# Nanobody variants against Mycobacterium isoleucyl-tRNA synthetase

The target was isoleucyl-tRNA synthetase from Mycobacterium.

Target sequence: MAADPESTAALPDGAGLVVLDGTVTAELEAEGWAKDRIRELQELRKSTGLDVSDRIRVVMSVPAEREDWARTHRDLIAGEILATDFEFADLADGVAIGDGVRVSIEKT

Starting nanobody, numbered sequentially along the chain: QLQLVESGGGLVQAGGSMRLSCAASRNISNLIVGWHRQAPGKQRELVAKILLSITNYADSVKGRFTISRDNTKNTVYLQMNSLKVEDTAVYYCAAKEFLSEDSYWGQGTQVTVSS

Folding the sequences together gives this model.
């Protein structure tokens, strides 16, 4: 049975609570990771001098251990940074933003 | 770690053109690279910067100055056209990593625009 996000109420039974807590903790970690990337990318936009409304094309390189989180939150990240195109690929020479993530951006 | 050397400055008549070069000791294609200038008695100001393919200019130089780079030579340029007396300053090249608060600076090159 897939974990129900709305059933996060604290039940003190150990086995059920552990499974439910583990699922919620993983989802919160993934969301937190995505929000950190958004903050870094917003700062990158400011550092390059983009206007707040400028649209960008993004290529993001993500470590293997973060690929699932990145794909899960791709649309959230793209929307928050005004990316009209957002793809994952290996980047040798992109800008490092945090947690092993590298990006290349260009104004559209 | 990173050395930046400006060249191309000198004396030029108003209305003229000049191209500055900033040669780097290593690849700088993933750094924020900018040209700054400081006129006597004034604060140093950003003139232009480039990161990846994104450029940005101070309002006072838009349409007259162009920043560009040649990654095969680890060099960033500032093409200055339609020069004015108020463009007279020492021009500095600076580079930084996105997450670093520290910049690497060149020694500067004097640009003097005579009327």
């Amino acid at each position: 049975m897939a974990a129900d996000p709305e059933s996060t109420a604290a039940l003190p039974d150990g086995a059920g609570l552990v499974v439910l807590d583990g699922t919620v903790t993983a989802e919160l970690e993934a969301e937190g990771w995505a929000k950190d990337r958004i903050r870094e990318l917003q700062e990158l936009r400011k550092s390059t001098g983009l206007d707040v409304s400028d649209r960008i094309r993004v290529v993001m390189s993500v470590p293997a251990e973060r690929e699932d989180w990145a794909r899960t939150h791709r649309d959230l990240i793209a929307g928050e940074i005004l990316a009209t195109d957002f793809e994952f690929a290996d980047l040798a020479d992109g800008v490092a933003i945090g947690d092993g993530v590298r990006v290349s951006i260009e104004k559209t | 770690q990173l050395q930046l050397v400006e060249s191309g400055g000198g004396l030029v008549q108003a209305g003229g053109s000049m191209r500055l070069s900033c040669a780097a000791s290593r690849n700088i294609s993933n750094l924020i690279v900018g040209w700054h200038r400081q006129a006597p008695g004034k604060q140093r100001e950003l003139v232009a910067k480039i990161l990846l393919s994104i450029t940005n200019y101070a309002d006072s130089v838009k349409g007259r100055f162009t920043i560009s780079r040649d990654n095969t030579k680890n060099t960033v340029y500032l093409q200055m056209n339609s020069l004015k007396v108020e463009d007279t300053a020492v021009y500095y090249c600076a580079a930084k990593e996105f997450l670093s608060e520290d910049s690497y600076w060149g020694q500067g090159t004097q640009v003097t625009v005579s009327s």

Every structure and binding effect described here was predicted by computation, not measured.

## CDR contacts around target V95

Trial 1 changed L to I at binder position 52, in CDR2, where leucine lay against target V95, S104 and I105. The change was predicted to make the binder less potent than the starting design, which remained the baseline. Isoleucine kept V95 and S104 but lost I105, probably because a side chain that branches beside the backbone could not reach as far across these strands.

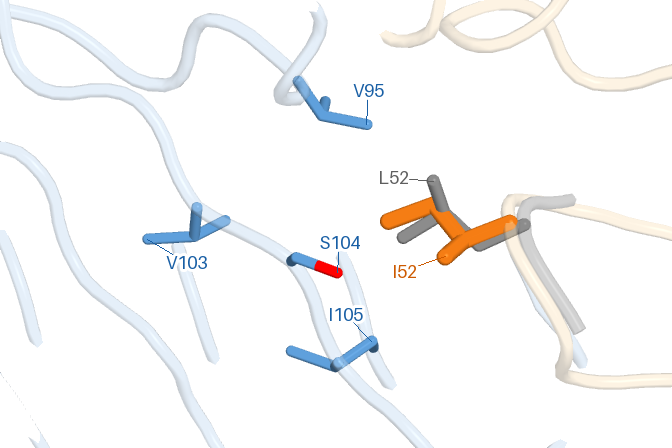
L to I at binder position 52, with the old side chain in gray, the new one in orange and target V95, V103, S104 and I105 in blue. In every panel, a dashed line is a polar contact in that particular model; the text goes by what most predictions agree on, which may be fewer bonds.

Trial 2 changed N to D at position 30, in CDR1, where asparagine only grazed target D93, G94, V95 and R102. The variant's predicted affinity roughly matched the baseline, and it was not adopted. Aspartate still brushed G94, V95 and R102, perhaps too lightly for its charge to matter.

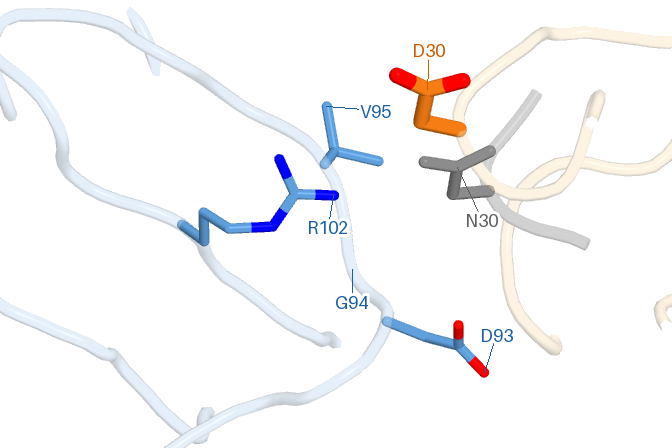
N to D at position 30, with target D93, G94, V95 and R102.

Trial 3 changed L to F at position 99, in CDR3, where leucine rested on target I97. Modelled binding got worse, so leucine stayed. No reliable bound arrangement emerged, leaving no contacts to explain the loss.

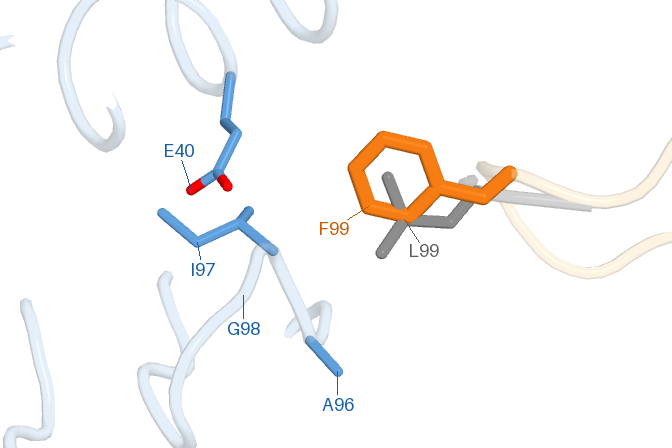
L to F at position 99, with target E40, A96, I97 and G98.

## CDR2 between the target helix and strands

Trial 4 changed L to D at position 51, where leucine bridged target T48, in a helix, and V95, in a strand. Much weaker binding was computed, and the change was dropped. The variant could not be placed on the target with confidence. Burying a carboxylate against these methyl-bearing side chains would probably strip it of water without supplying a countercharge.

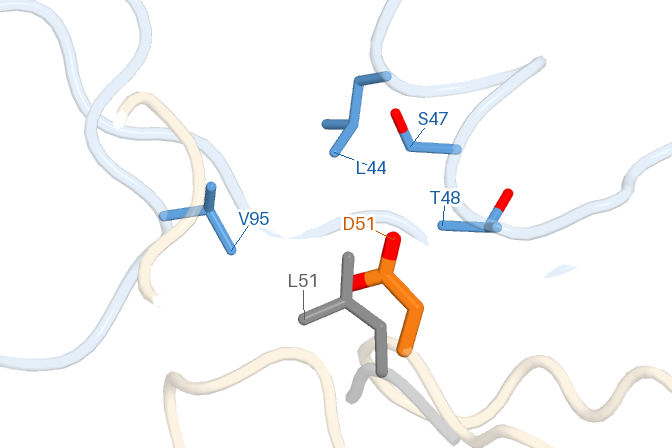
L to D at position 51, overlaid on the earlier design's pose, with target L44, S47, T48 and V95.

Trial 5 changed K to Y at position 49, where lysine hydrogen-bonded to the backbone of target S47 and touched T48. With tyrosine installed, the design was predicted to be an inferior binder and was set aside. Its binding geometry was uncertain, but a rigid ring may have been unable to follow lysine's flexible path to the end of the helix.

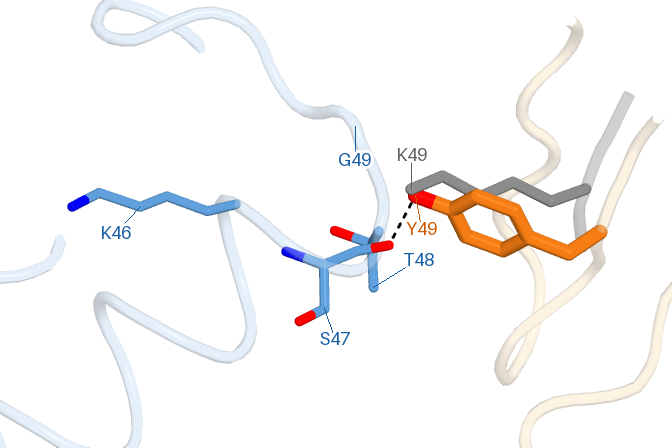
K to Y at position 49, with target K46, S47, T48 and G49.

Trial 6 changed L to V at position 52, again replacing the leucine that met target V95, S104 and I105. This was expected to render the binder less potent, and the baseline stood. No dependable complex was obtained. Valine shares isoleucine's early branching and is shorter still, which suggested a similar shortfall in reach.

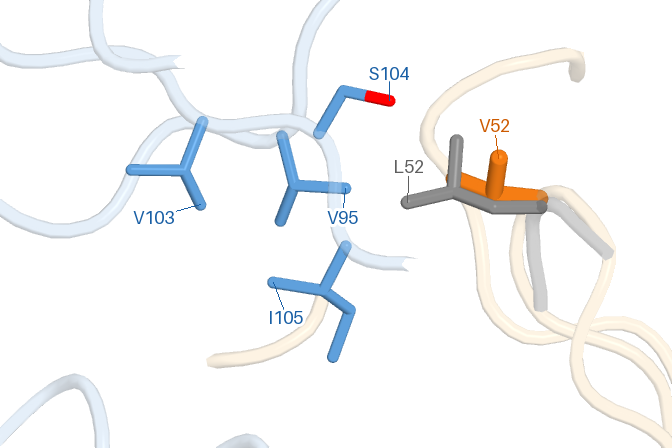
L to V at position 52, with target V95, V103, S104 and I105.

Trial 7 changed L to W at position 52, starting from the same contacts with target V95, S104 and I105. Predicted affinity increased, and the variant became the baseline. Tryptophan kept those partners and added L44 and V103, so its broad ring plausibly filled nonpolar space between helix and strands that leucine had left open. Elsewhere, binder L99 gained contact with target A96, while binder K49 lost contact with target T48.

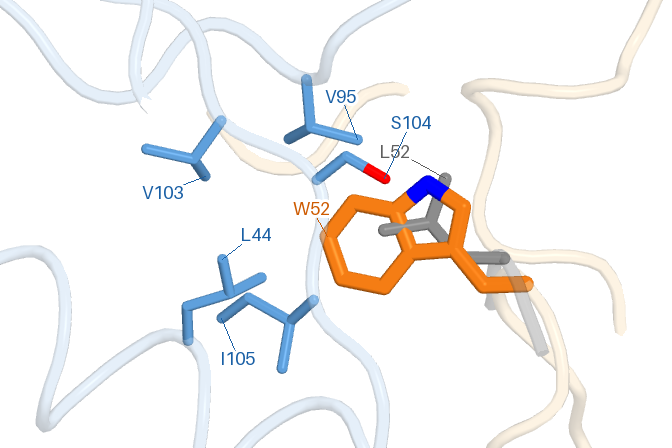
L to W at position 52, with target L44, V95, V103, S104 and I105.

Trial 8 changed I to M at position 54, where isoleucine sat against target T48, L50 and I105. For this change, modelled binding got worse, and isoleucine was retained. Methionine touched the same residues, so the contacts did not explain the difference. Its more flexible chain may have been costlier to hold in place.

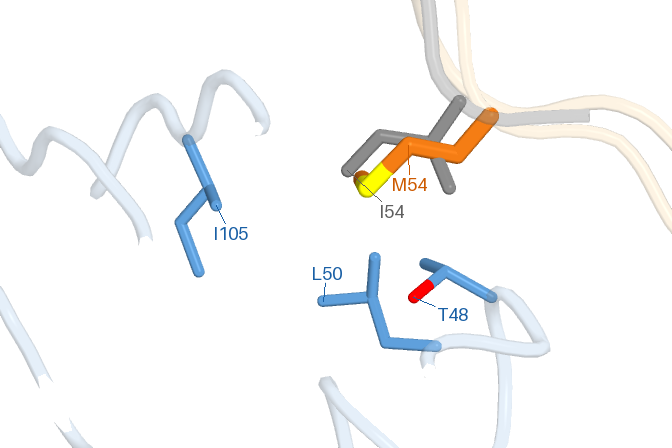
I to M at position 54, with target T48, L50 and I105.

## CDR1 beside the target loop at D93 and G94

Trial 9 changed N to T at position 30, where asparagine now lay closely against target D93, G94 and V95. Tighter binding was computed, and T30 joined W52 in the baseline. Threonine had the same partners, leaving the gain unexplained by contacts alone. Its compact, methyl-bearing side chain may have fitted this surface better than the similarly shaped pair asparagine and aspartate.

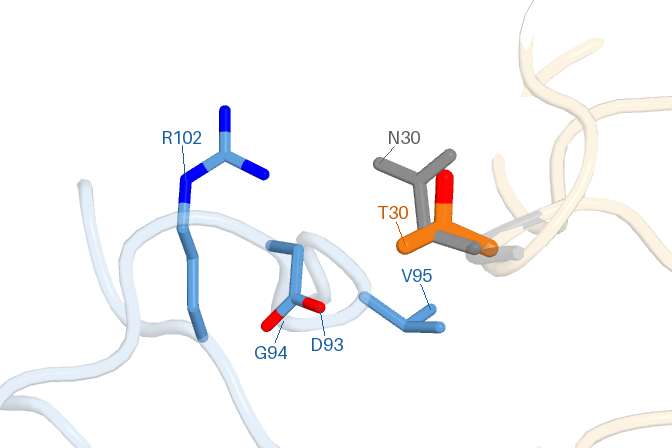
N to T at position 30, with target D93, G94, V95 and R102.

## The target helix and neighbouring strands

Trial 10 changed F to Y at position 98, in CDR3, where phenylalanine spanned target E43, L44 and S47 on the helix and V95 and I97 on a strand. With tyrosine in place, the design was predicted to be a far inferior binder and was not kept. Tyrosine hydrogen-bonded to the backbone of L44 but lost E43 and I97, and binder L99 lost target A96. Accommodating the hydroxyl probably shifted the ring, costing more in packing than the bond returned.

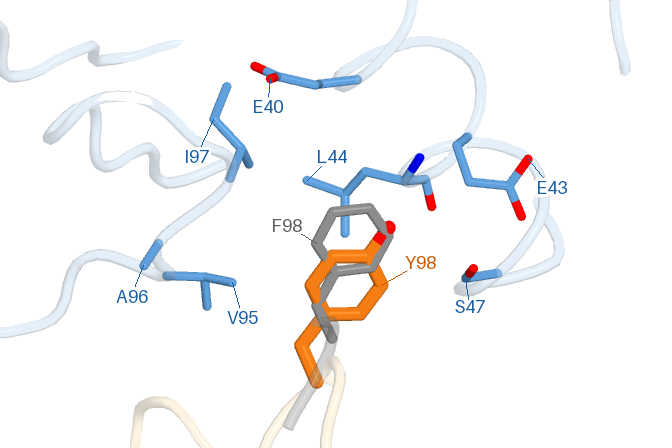
F to Y at position 98, with target E43, L44, S47, V95, A96 and I97.

Trial 11 changed K to N at position 49, where lysine bonded to the backbone of target S47 and, in this baseline, again touched T48. The change was predicted to leave the binder far less potent, so lysine stayed. Asparagine only skimmed S47 and T48, without the hydrogen bond, and binder T30 lost target G94 and V95. Together with the tyrosine result, this suggested that the site needed a long, flexible donor, possibly helped by positive charge near the helix's terminal carbonyls.

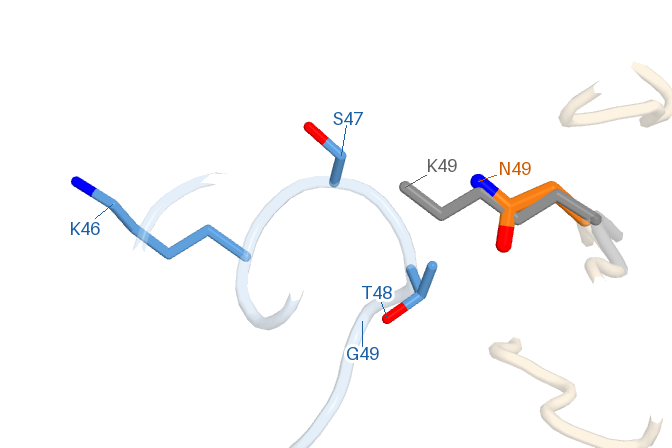
K to N at position 49, with target K46, S47, T48 and G49.

Trial 12 changed W to L at position 52, where tryptophan covered target L44, V95, V103, S104 and I105. Computed affinity decreased sharply, and the baseline was unchanged. Leucine gave up L44 and V103, while binder L51 lost target V95 and binder L99 lost target A96. A large ring here therefore seemed to help seat other binder residues as well as making its own contacts.

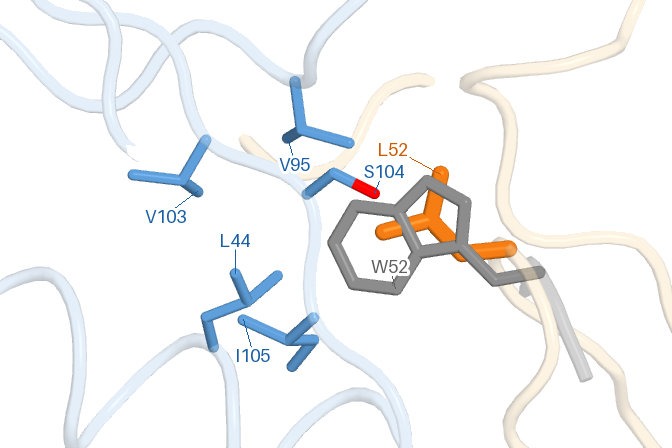
W to L at position 52, with target L44, V95, V103, S104 and I105.

Trial 13 changed I to P at position 54, where isoleucine contacted target T48, L50 and I105. In this case predicted binding got much worse, and the change was discarded. The variant had no trustworthy placement on the target. Proline restricts the backbone and lacks an amide hydrogen, so it may have distorted CDR2 besides removing isoleucine's fit.

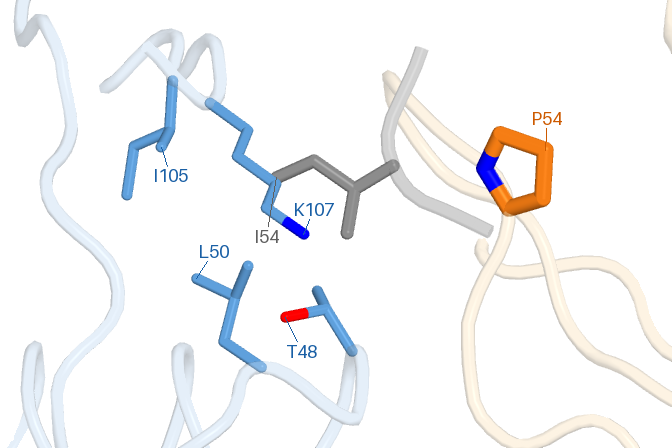
I to P at position 54, overlaid on the earlier design's pose, with target T48, L50, I105 and K107.

## CDR1 and CDR3 near target S47

Trial 14 changed I to H at position 32, in CDR1, where isoleucine made only glancing contact with target S47. Far weaker binding was computed, and isoleucine remained. Histidine nevertheless hydrogen-bonded to S47 and pressed against S47 and T48, so the contacts did not account for the result. Burying a polar ring, or disturbing the binder's own packing, may have outweighed them.

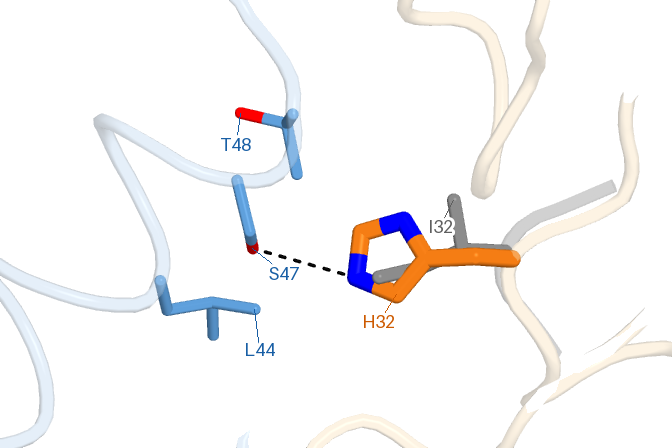
I to H at position 32, with target L44, S47 and T48.

Trial 15 changed F to S at position 98, where phenylalanine lay across target E43, L44, S47, V95 and I97. With serine installed, the design was expected to be a much poorer binder and was not carried forward. A hydrogen bond from serine's backbone to S47 replaced all of the ring's packing. Binder I32 settled against target S47, and binder L99 gained target E43 but lost A96. As with tyrosine, a polar bond apparently could not substitute for a well-seated nonpolar ring.

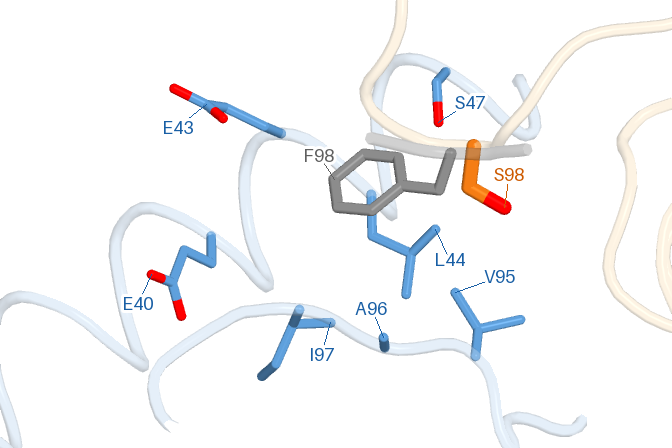
F to S at position 98, with target E43, L44, S47, V95, A96 and I97.

## CDR2 from the target strands to the loop at G49

Trial 16 changed W to Y at position 52, where tryptophan touched target L44, V95, V103, S104 and I105. The change was predicted to render the binder more potent, and Y52 entered the baseline alongside T30. Tyrosine lost L44 but kept V95, S104 and I105 and hydrogen-bonded to the backbone of V103, while binder I54 picked up target E106. It probably combined much of tryptophan's aromatic coverage with a hydroxyl well placed for the strand backbone.

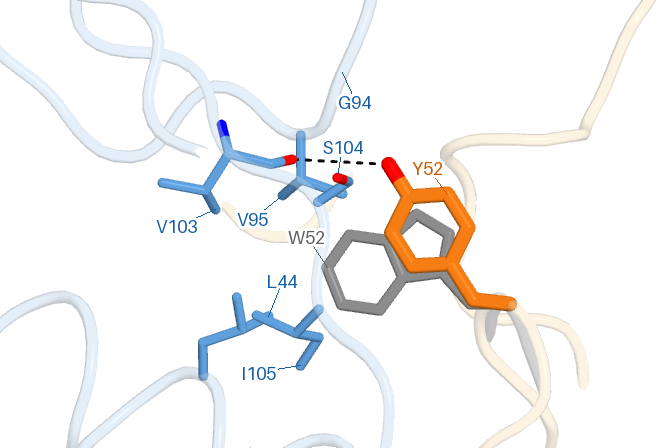
W to Y at position 52, with target L44, V95, V103, S104 and I105.

Trial 17 changed L to W at position 51, where leucine sat against target T48 and V95. The variant's predicted affinity fell steeply, so leucine was kept. No convincing bound structure was found. The indole was probably too bulky, and the earlier aspartate result suggested that polarity mattered here as well as size.

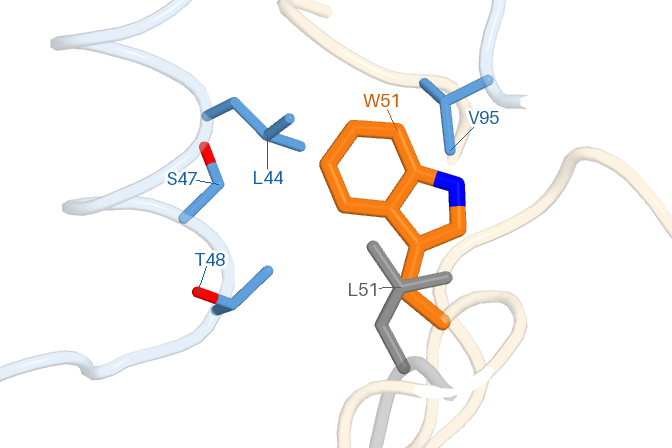
L to W at position 51, with target L44, S47, T48 and V95.

Trial 18 changed N to S at position 56, where asparagine touched target G49 and hydrogen-bonded to its backbone. Modelled binding stayed about where it was, and the baseline was retained. Serine lost the bond and only brushed T48 and G49. That bond evidently added little, perhaps because water could satisfy the same groups.

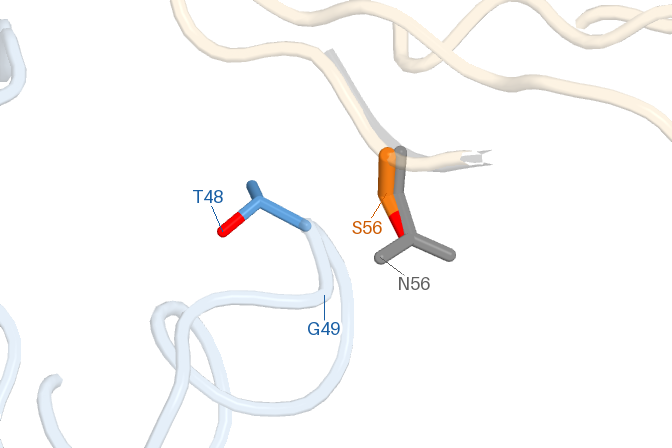
N to S at position 56, with target T48 and G49.

## The interface as a whole

The best design was the trial 16 variant, which differed from the start by N to T at position 30 and L to Y at position 52. It was predicted to bind far better than the starting design, with a confidently modelled interface.

Final sequence: QLQLVESGGGLVQAGGSMRLSCAASRNISTLIVGWHRQAPGKQRELVAKILYSITNYADSVKGRFTISRDNTKNTVYLQMNSLKVEDTAVYYCAAKEFLSEDSYWGQGTQVTVSS

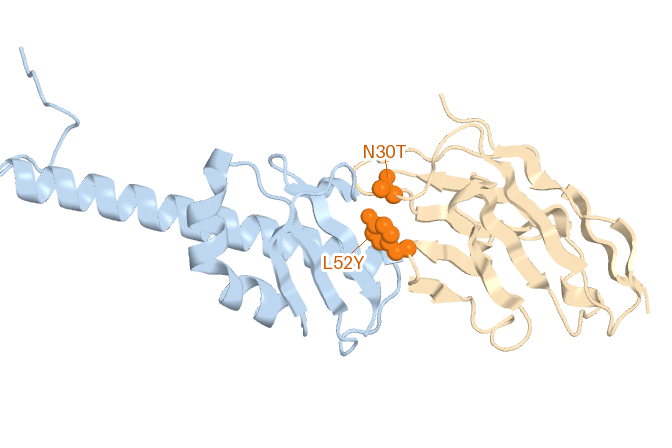
The whole final complex, with the target in pale blue, the binder in pale orange and the changed side chains, T30 and Y52, as orange spheres.

The predictions favored a binder that covered the largely nonpolar surface between the target's helix and strands, anchored by binder positions 49, 51, 52, 54 and 98. Position 52 preferred an aromatic ring, best of all a tyrosine bonded to the backbone of target V103, whereas position 98 preferred plain phenylalanine. Position 49 favored lysine's long reach to the backbone of target S47. Medium-sized aliphatic residues suited positions 51 (leucine) and 54 (isoleucine). Around this core, binder T30, I32 and L99 were the best options tried, and position 56 accepted asparagine or serine.

The predictions disfavored smaller aliphatic residues at 52, hydroxyl-bearing residues at 98, short or rigid replacements at 49, negative charge or bulk at 51, methionine or proline at 54, histidine at 32 and phenylalanine at 99. An added hydrogen bond was no guarantee of tighter predicted binding: it accompanied a gain only at position 52, where most of the aromatic packing was preserved.